# Nanobody against a Selenomonas single-stranded DNA-binding protein

The binder covers a face of the target built from one helix, nearby strand residues and several loops. The target is the single-stranded DNA-binding protein from Selenomonas, possibly one domain of it; proteins of this family coat exposed single-stranded DNA. The binder is a nanobody, and both chains are numbered sequentially from their first residue.

Target sequence: MNIWSGSGRLTKEPEVRYTKAGTCVCRLNIAVDDGYGEKKQTYFLPVTVWDKFGEVCSRSLVKGQKVTIAGKIAQHSYEKDGMKRSAIEIIAREVEFGEKPKGYTGSMDDDGREIPGHIVSDDDIPF

Starting binder sequence: QVQLQESGGGLVQAGGSLRLSCAASAAINNRYAMGWYRQAPGKERAAAAAAFIAFKNYAADSVKGRFTISRDNAKNTVYLQMNSLKPEDTAVYYCAAYLLREGGSEYWGQGTQVTVSS

In silico complex, binder last:
């Protein structure tokens, strides 16, 4: 059994990459509070959302927005500067959109412009 | 099962404005993402051929600054405000809902025609 679930807030805008095959990989970086009062700890957890699901999340979520995620923990190894390293991530299977940050107005502003989110274009692809 | 109904399409002069509405038959809220797509004339009608234009918090570059998505929680309705319309905005506009999970279901409205005359 490999299950993770939790709630947190995005610490920055969703990040999008595309594989060579054209598959979307969306990274959500969330701050998760554990405990209460002076014993509260905050964990900063990387969440990966694949495919169409990832595209939708990247275009719907904003920095500071609360989310609830159900998924699994995955680990992968990689090499950097000749050294073997490992990283742990959460692979999302379900996401529930929560409250947007205070003061967010995603519909209309003073000049009618939408608040910029993550831009998905060929110029922004990190490959 | 979710049913989506678009309204508000029609003929409008270039430079004009139009507001599309998408009413949902069920509580589409925090478990669904809502978005708008369009399909230009002469293109295939399938969702895979529809060009992305907007989601709740994001707009495509082609419509950025001109189109704004908003929501009325009390009416379970999503809106697309289209300003400074151009002839190239002529398309069938679709409302869509995506169930926020791996392999999530997509639900589509029937589409509403928007025609921008020069």
């Amino acid at each position: 059994m490999n299950i993770w679930s939790g709630s947190g807030r995005l610490t920055k805008e969703p990040e999008v990459r595309y594989t060579k095959a054209g598959t979307c990989v969306c990274r959500l970086n969330i701050a998760v509070d554990d405990g209460y009062g002076e014993k509260k700890q905050t964990y900063f957890l990387p969440v990966t959302v694949w495919d169409k699901f990832g595209e939708v999340c990247s275009r719907s979520l904003v920095k500071g927005q609360k989310v609830t995620i159900a998924g699994k923990i995955a680990q992968h190894s990689y090499e950097k500067d000749g050294m073997k390293r490992s990283a742990i991530e959460i692979i999302a299977r379900e996401v529930e959109f929560g409250e947007k940050p205070k003061g967010y107005t995603g519909s209309m502003d003073d000049d009618g412009r939408e608040i910029p989110g993550h831009i998905v274009s060929d110029d922004d692809i990190p490959f | 099962q979710v049913q989506l109904q678009e309204s508000g399409g029609g003929l409008v002069q270039a430079g004009g404005s139009l507001r599309l509405s998408c009413a949902a038959s069920a509580a589409i809220n925090n478990r669904y993402a809502m978005g708008w797509y369009r399909q230009a004339p002469g293109k295939e009608r399938a969702a895979a051929a529809a060009a992305f234009i907007a989601f709740k918090n994001y707009a495509a570059d082609s419509v950025k600054g001109r189109f704004t998505i908003s929501r009325d929680n009390a009416k379970n309705t999503v809106y697309l405000q289209m300003n400074s319309l151009k002839p190239e905005d002529t398309a069938v506009y679709y409302c869509a809902a995506y169930l926020l999970r791996e392999g999530g279901s997509e639900y589509w409205g029937q589409g509403t025609q928007v025609t921008v005359s020069s």

In the starting model, CDR3 lies across the target's helix residues Lys52, Phe53 and Val56 and runs beside its strand residues Arg93 to Phe97. CDR1 meets the end of that strand at Glu96 and Phe97. CDR2 covers the target's Arg59 and Ser60 and reaches the loop residues Val62, Lys100 and Tyr104.

All of this is computed: the structures are models, each effect is read from how a prediction model rates the interface, and no experiment has tested any of it. Every mutant is compared with the running best, which at first is the starting design.

## CDR2 beside Arg59 and Lys100

The sequence containing K56Y is predicted to bind the target about as tightly as the running best, which stays in place. The binder's Lys56, in CDR2, lies against the target's Lys100, a pairing of like charges. Tyr56 still rests on Lys100 but brings no positive charge. The pose shifts, Leu100 of the binder now reaches the target's Val95, and Glu102 forms a salt bridge with Arg93. Less repulsion probably helps locally, yet the overall prediction does not move.

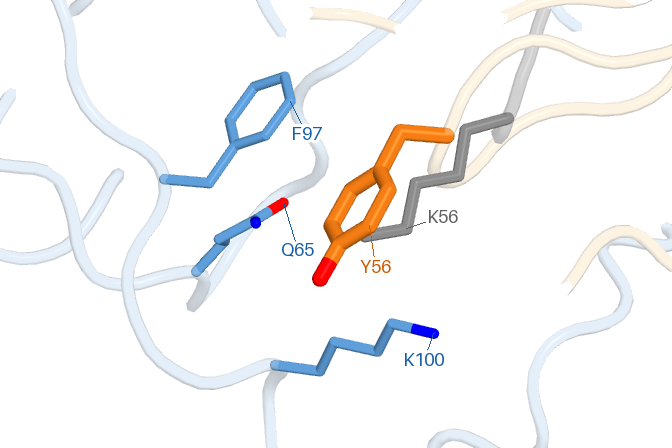
Close-up of K56Y near the target's Gln65, Phe97 and Lys100, with the old side chain gray, the new one orange and the target residues blue. Here and below, any dashes link polar atoms that lie close in one sampled model; the text counts only contacts that most of the models share.

Grafting F55Y onto the running best is predicted to leave its grip on the target unchanged, so the swap is not carried forward. Phe55, also in CDR2, sits against the target's Arg59, and Tyr55 does the same. The pose shifts and the binder's neighbouring Phe52 loses its own contact with Arg59. The likely reason for the small effect is that both side chains offer an aromatic ring to the arginine.

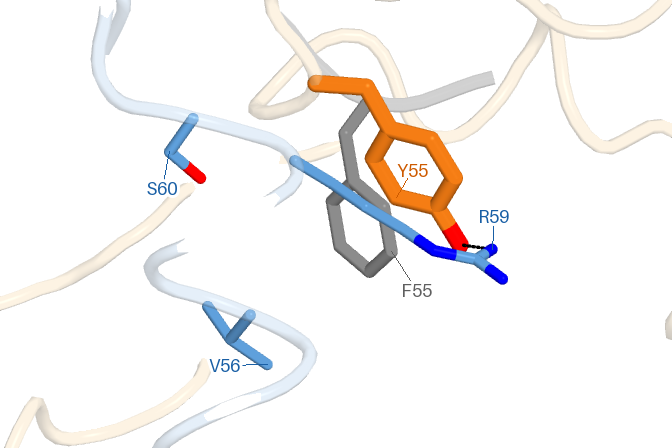
Close-up of F55Y near the target's Val56, Arg59 and Ser60.

## CDR3 over the helix

E106L leaves the predicted hold of the binder on the target much as it was, and the running best stays. Glu106, late in CDR3, makes a salt bridge with the target's Lys52. Leu106 cannot, and rests against the target's Phe127 instead. In the shifted pose, the binder's Arg31 gains a salt bridge with Glu96, while Asn30 loses its packing against Phe97. The new contacts may roughly offset the lost charge pair.

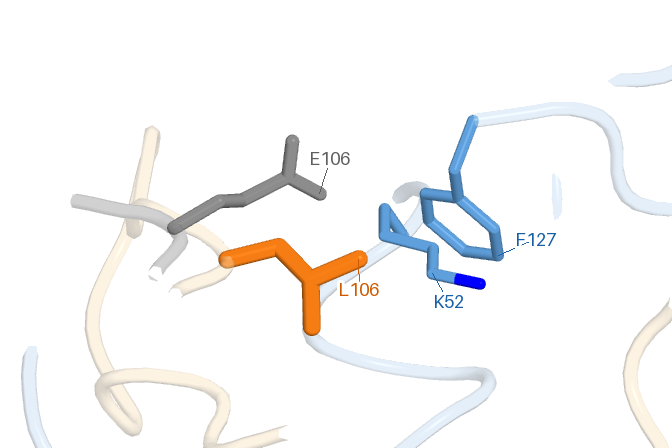
Close-up of E106L near the target's Lys52 and Phe127.

Introducing Y98V into the binder decreases its predicted affinity for the target, and the swap is dropped. Tyr98 of CDR3 lies over three of the target's helix residues, Lys52, Phe53 and Val56. Val98 keeps only Val56, and the pose shifts. Valine is probably too small to cover the patch that the tyrosine fills.

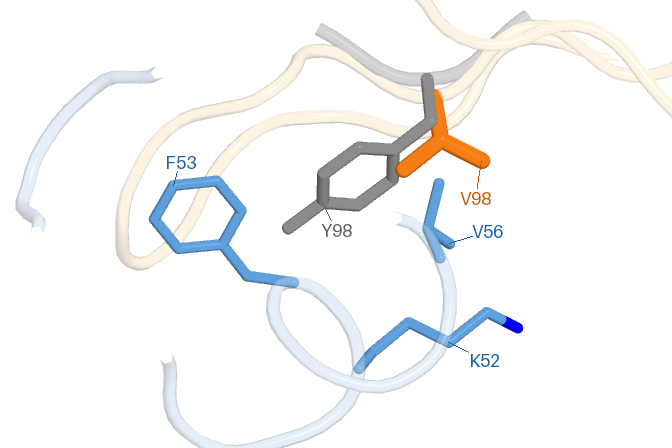
Close-up of Y98V near the target's Lys52, Phe53 and Val56.

## CDR1 and CDR3 along the strand

The sequence containing R31L is predicted to bind the target far more loosely, so the running best stays. Arg31, in CDR1, sits against the target's Glu96. With Leu31 the model does not settle on a trustworthy pose, so there are no new contacts to compare. An uncharged side chain cannot answer the acidic Glu96, which may be part of the cause.

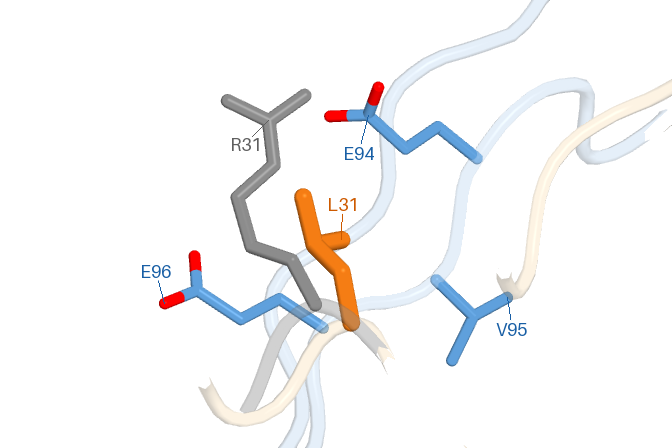
Close-up of R31L near the target's Glu94, Val95 and Glu96.

Grafting L100Y onto the running best is predicted to loosen its grip on the target severely, and the swap goes no further. Leu100, in the middle of CDR3, nestles against the target's Phe53 and Phe97, while its backbone hydrogen-bonds with the backbone of Val95. For Tyr100 no reliable placement emerges. A larger, more polar side chain may simply not fit in the leucine's place.

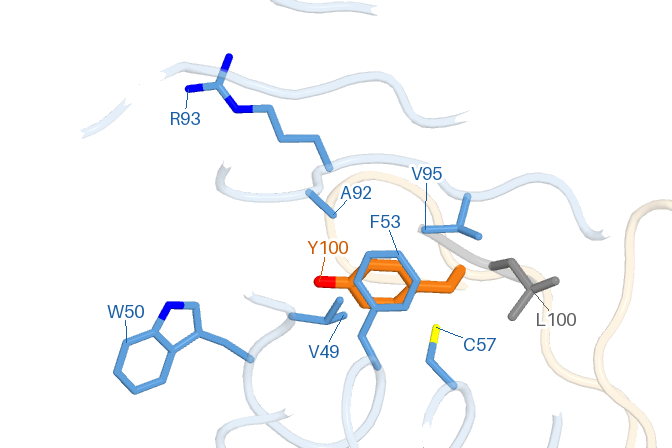
Close-up of L100Y, laid onto the earlier design's pose, near target residues including Phe53, Cys57, Arg93 and Val95.

## Around the three loops

Y58L leaves the hold of the binder on the target, versus the running best, as it was by prediction; the running best stays. Tyr58, at the end of CDR2, rests on the target's Arg59 and His118. Leu58 keeps Arg59 and exchanges His118 for Glu114. The pose shifts, and the side chain of the binder's Asn57 gains a hydrogen bond to the backbone of Leu61. Leucine seems to retain enough bulk to cover Arg59.

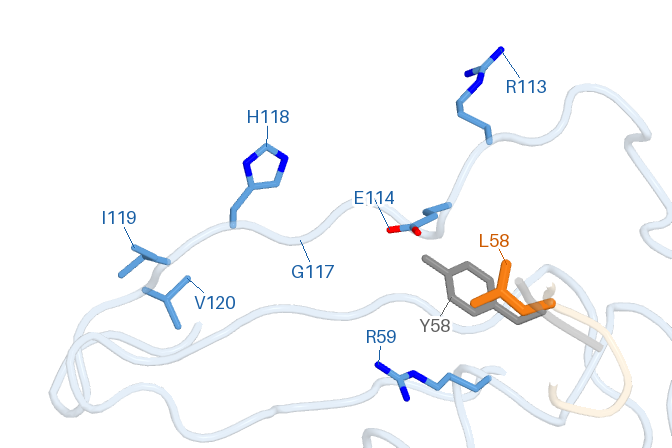
Close-up of Y58L near target residues including Arg59, Glu114 and His118.

Introducing N30A into the binder leaves its predicted affinity for the target unchanged, and the running best is kept. Asn30, in CDR1, lies against the target's Glu96 and Phe97 and shares a backbone-to-backbone hydrogen bond with Phe97. Ala30 loses the side-chain packing but keeps that bond. The pose shifts and Lys56 of the binder leaves Lys100. The surviving backbone bond, which needs no particular side chain, may explain the tolerance.

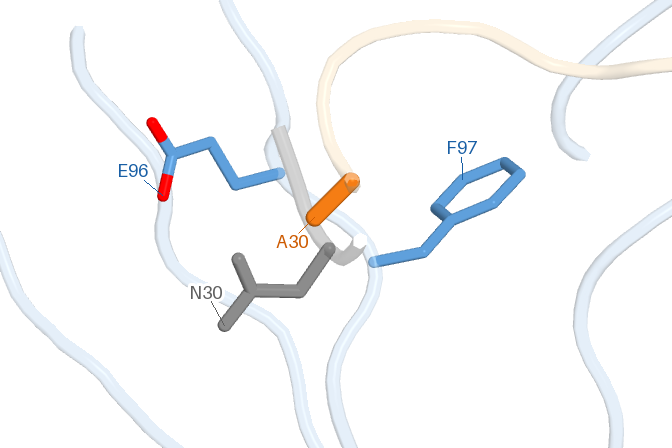
Close-up of N30A near the target's Glu96 and Phe97.

The sequence containing Y98G is predicted to bind the target far more loosely, and it is set aside. This is the same CDR3 tyrosine that covers the target's Lys52, Phe53 and Val56. Gly98 has no side chain to put there, and the model finds no pose it can stand behind. Losing the whole ring probably leaves the helix patch bare.

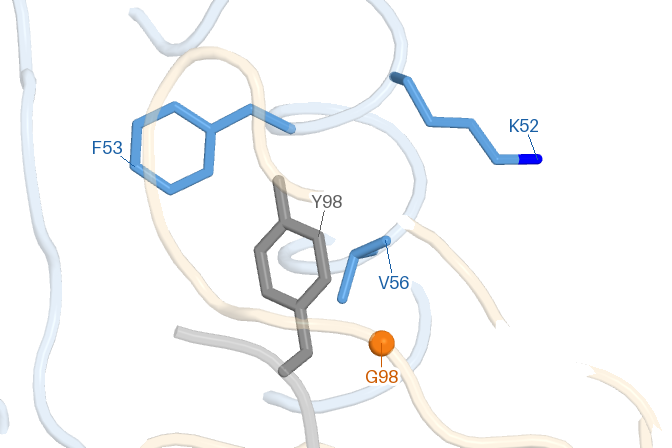
Close-up of Y98G near the target's Lys52, Phe53 and Val56.

## CDR2 and CDR3 together

Grafting F52V/K56Y/E102Y onto the running best is predicted to improve its grip on the target, and this mutant becomes the running best. In CDR2, Val52 still rests on the target's Arg59 as Phe52 did, while Tyr56 only grazes a ring of residues from Arg59 to Met108. In CDR3, Glu102 sat against Arg93; Tyr102 keeps the backbone-to-backbone hydrogen bond with Arg93, covers Trp50, Asp51 and Phe53, and hydrogen-bonds to Asp51. The binder's Tyr37 also gains a hydrogen bond to Lys52, and the side chain of Asn57 trades the backbone of Ser60 for that of Leu61. Tyr102 adds the most new contact, but K56Y alone was neutral and the other two swaps were not tried alone, so the gain belongs to the set.

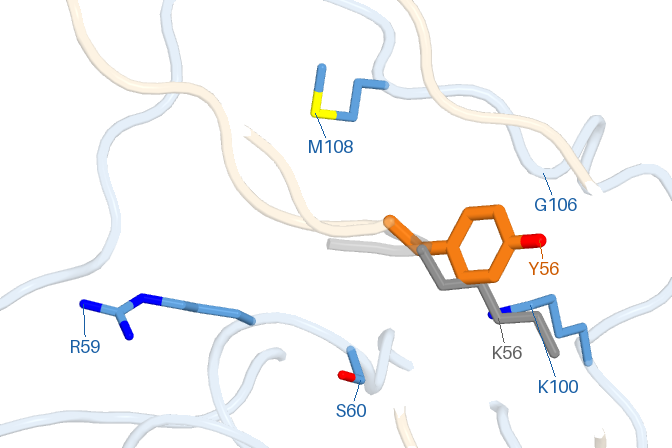
Close-up of K56Y from the triple mutant, near the target's Arg59, Ser60, Lys100, Gly106 and Met108.

S105K leaves the hold of the binder on the target, versus the running best, tighter by prediction, and it is carried forward. Residue 105 is near the end of CDR3, and neither the serine nor the lysine has a lasting contact with the target. Nothing else in the interface changes, so the contacts do not explain the gain.

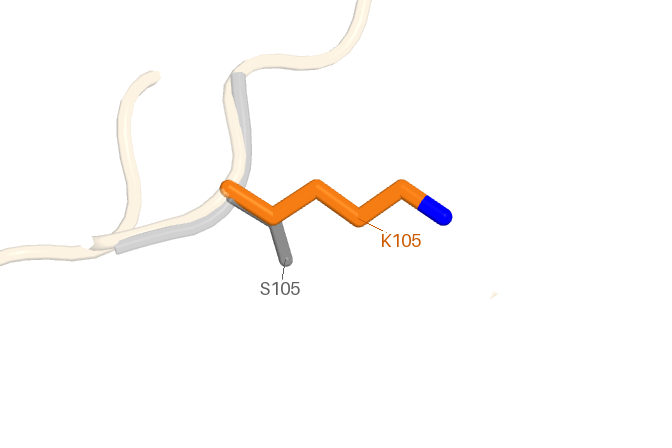
Close-up of S105K, where no target residue is close enough to be drawn.

## CDR2 around Arg59 and its loops

Introducing Y58D into the binder decreases its predicted affinity for the target, so the running best stays. Here Tyr58 rests on the target's Arg59 and shares a backbone-to-backbone hydrogen bond with it. Asp58 makes a salt bridge with Arg59 instead. Elsewhere, the binder loses the bond from Tyr37 to Lys52 and the packing of Val52 on Arg59. The charge pair apparently does not make up for these losses.

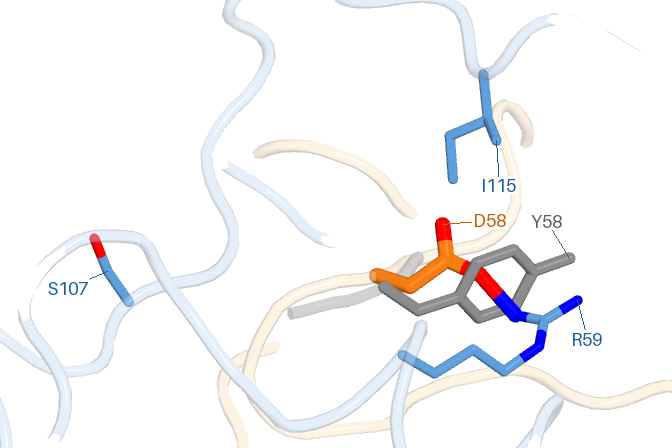
Close-up of Y58D near the target's Arg59, Ser107 and Ile115.

The sequence containing Y56I is predicted to bind the target more loosely, and it is not kept. Tyr56 lies against the target's Lys100, whereas Ile56 just skims Arg59 and Lys100. The binder's Tyr102 also leaves Asp51, losing its hydrogen bond there, and finds Phe127. Isoleucine has no aromatic ring to lay against the lysine, a plausible part of the loss.

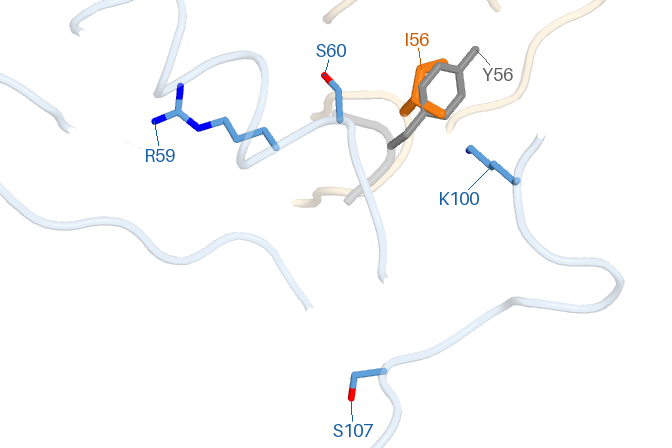
Close-up of Y56I near the target's Arg59, Ser60, Lys100 and Ser107.

Grafting N57P onto the running best is predicted to loosen its grip on the target, and the swap is dropped. Asn57 is well connected: its side chain hydrogen-bonds to Glu13 and to the backbone of Leu61, its backbone bonds with that of Arg59, and it packs against Ser60 and Val62. Pro57 touches Ser60, Lys100 and Tyr104, with one backbone hydrogen bond to Tyr104. The pose shifts and Tyr58 gains contacts with Ser60, Leu61 and Val62. Those seem not to replace the polar bonds, which proline's side chain cannot make.

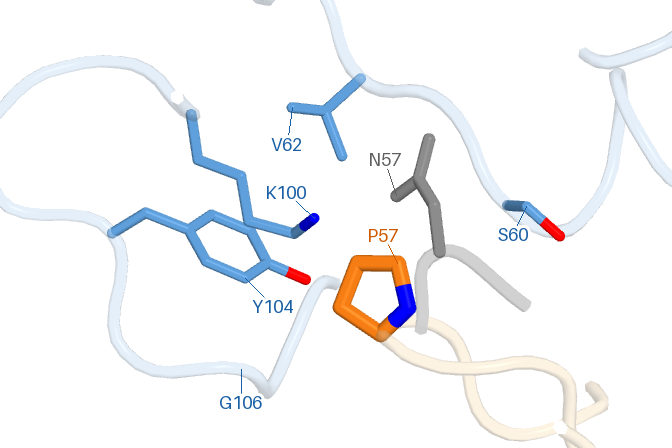
Close-up of N57P, with the old binder laid onto the new pose, near the target's Ser60, Val62, Lys100, Tyr104 and Gly106.

F55G leaves the hold of the binder on the target, versus the running best, far looser by prediction, so the running best stays. Phe55 rests on the target's Val56 and Arg59, while Gly55 makes only glancing contact with Ser60, Phe97 and Lys100. The pose shifts, and the binder loses the Tyr37 bond to Lys52, the Val52 packing on Arg59 and the Asn57 backbone bond with Arg59. Removing the ring probably uncovers Arg59.

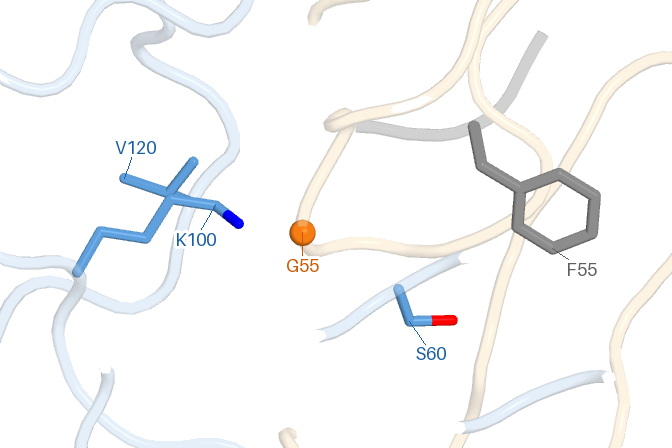
Close-up of F55G, with the old binder laid onto the new pose, near the target's Ser60, Lys100 and Val120.

Introducing I53V into the binder increases its predicted affinity for the target, and the mutant becomes the running best. Residue 53 is in CDR2, but neither side chain keeps a contact with the target. The binder even loses two contacts, Val52 on Arg59 and Phe55 on Val56, so the contacts leave this gain unexplained.

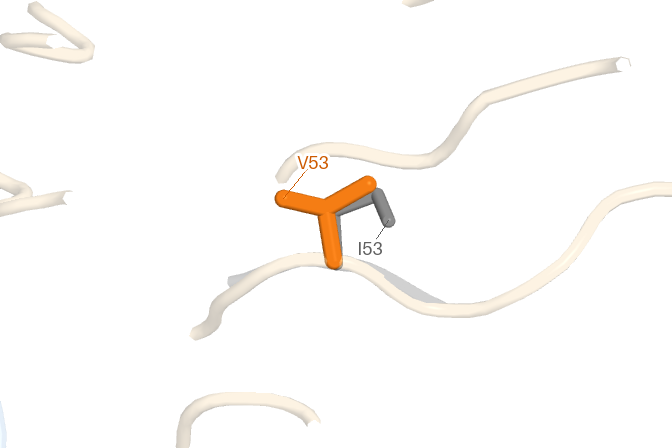
Close-up of I53V, where no target residue is close enough to be drawn.

## The final design

The best design overall carries F52V/I53V/K56Y/E102Y/S105K, and its predicted hold on the target is far tighter than that of the starting design.

Final binder sequence: QVQLQESGGGLVQAGGSLRLSCAASAAINNRYAMGWYRQAPGKERAAAAAAVVAFYNYAADSVKGRFTISRDNAKNTVYLQMNSLKPEDTAVYYCAAYLLRYGGKEYWGQGTQVTVSS

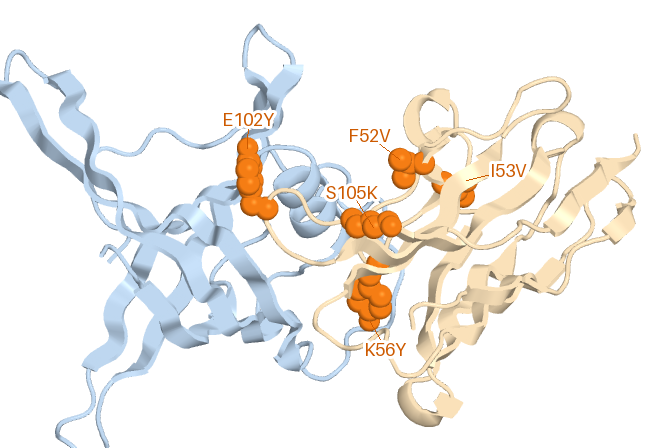
The whole final complex, with the target pale blue, the binder pale orange and the side chains that differ from the start shown as orange spheres.

## What this target wants from a binder

The predictions favor a broad side chain at binder position 98 to cover the target's Lys52, Phe53 and Val56: tyrosine holds, valine weakens and glycine fails badly. Beside it, they favor leucine at 100, against Phe53, Val95 and Phe97, over the larger tyrosine. Arginine at 31 suits the acidic Glu96, and leucine there is strongly disfavored.

In CDR2, position 55 calls for an aromatic ring over Arg59; phenylalanine and tyrosine rate alike, and glycine is very costly. Position 58 accepts tyrosine or leucine against the same arginine, but aspartate rates worse despite its salt bridge. Position 57 favors asparagine, with its polar bonds to Glu13 and Leu61, over proline. At 56, tyrosine beside Lys100 rates better than isoleucine, though it was no better than lysine in the starting design.

Tyrosine at 102 is promising for its contacts with Trp50, Asp51 and Phe53, but its share of the triple swap's gain is unknown. Positions 30 and 106 look forgiving in the single swaps tried. Lysine at 105 and valine at 53 are favored without a visible reason, so they are weaker guides for other designs. What the predictions most clearly advise against is stripping the large side chains at 55 and 98, or giving up the charge at 31.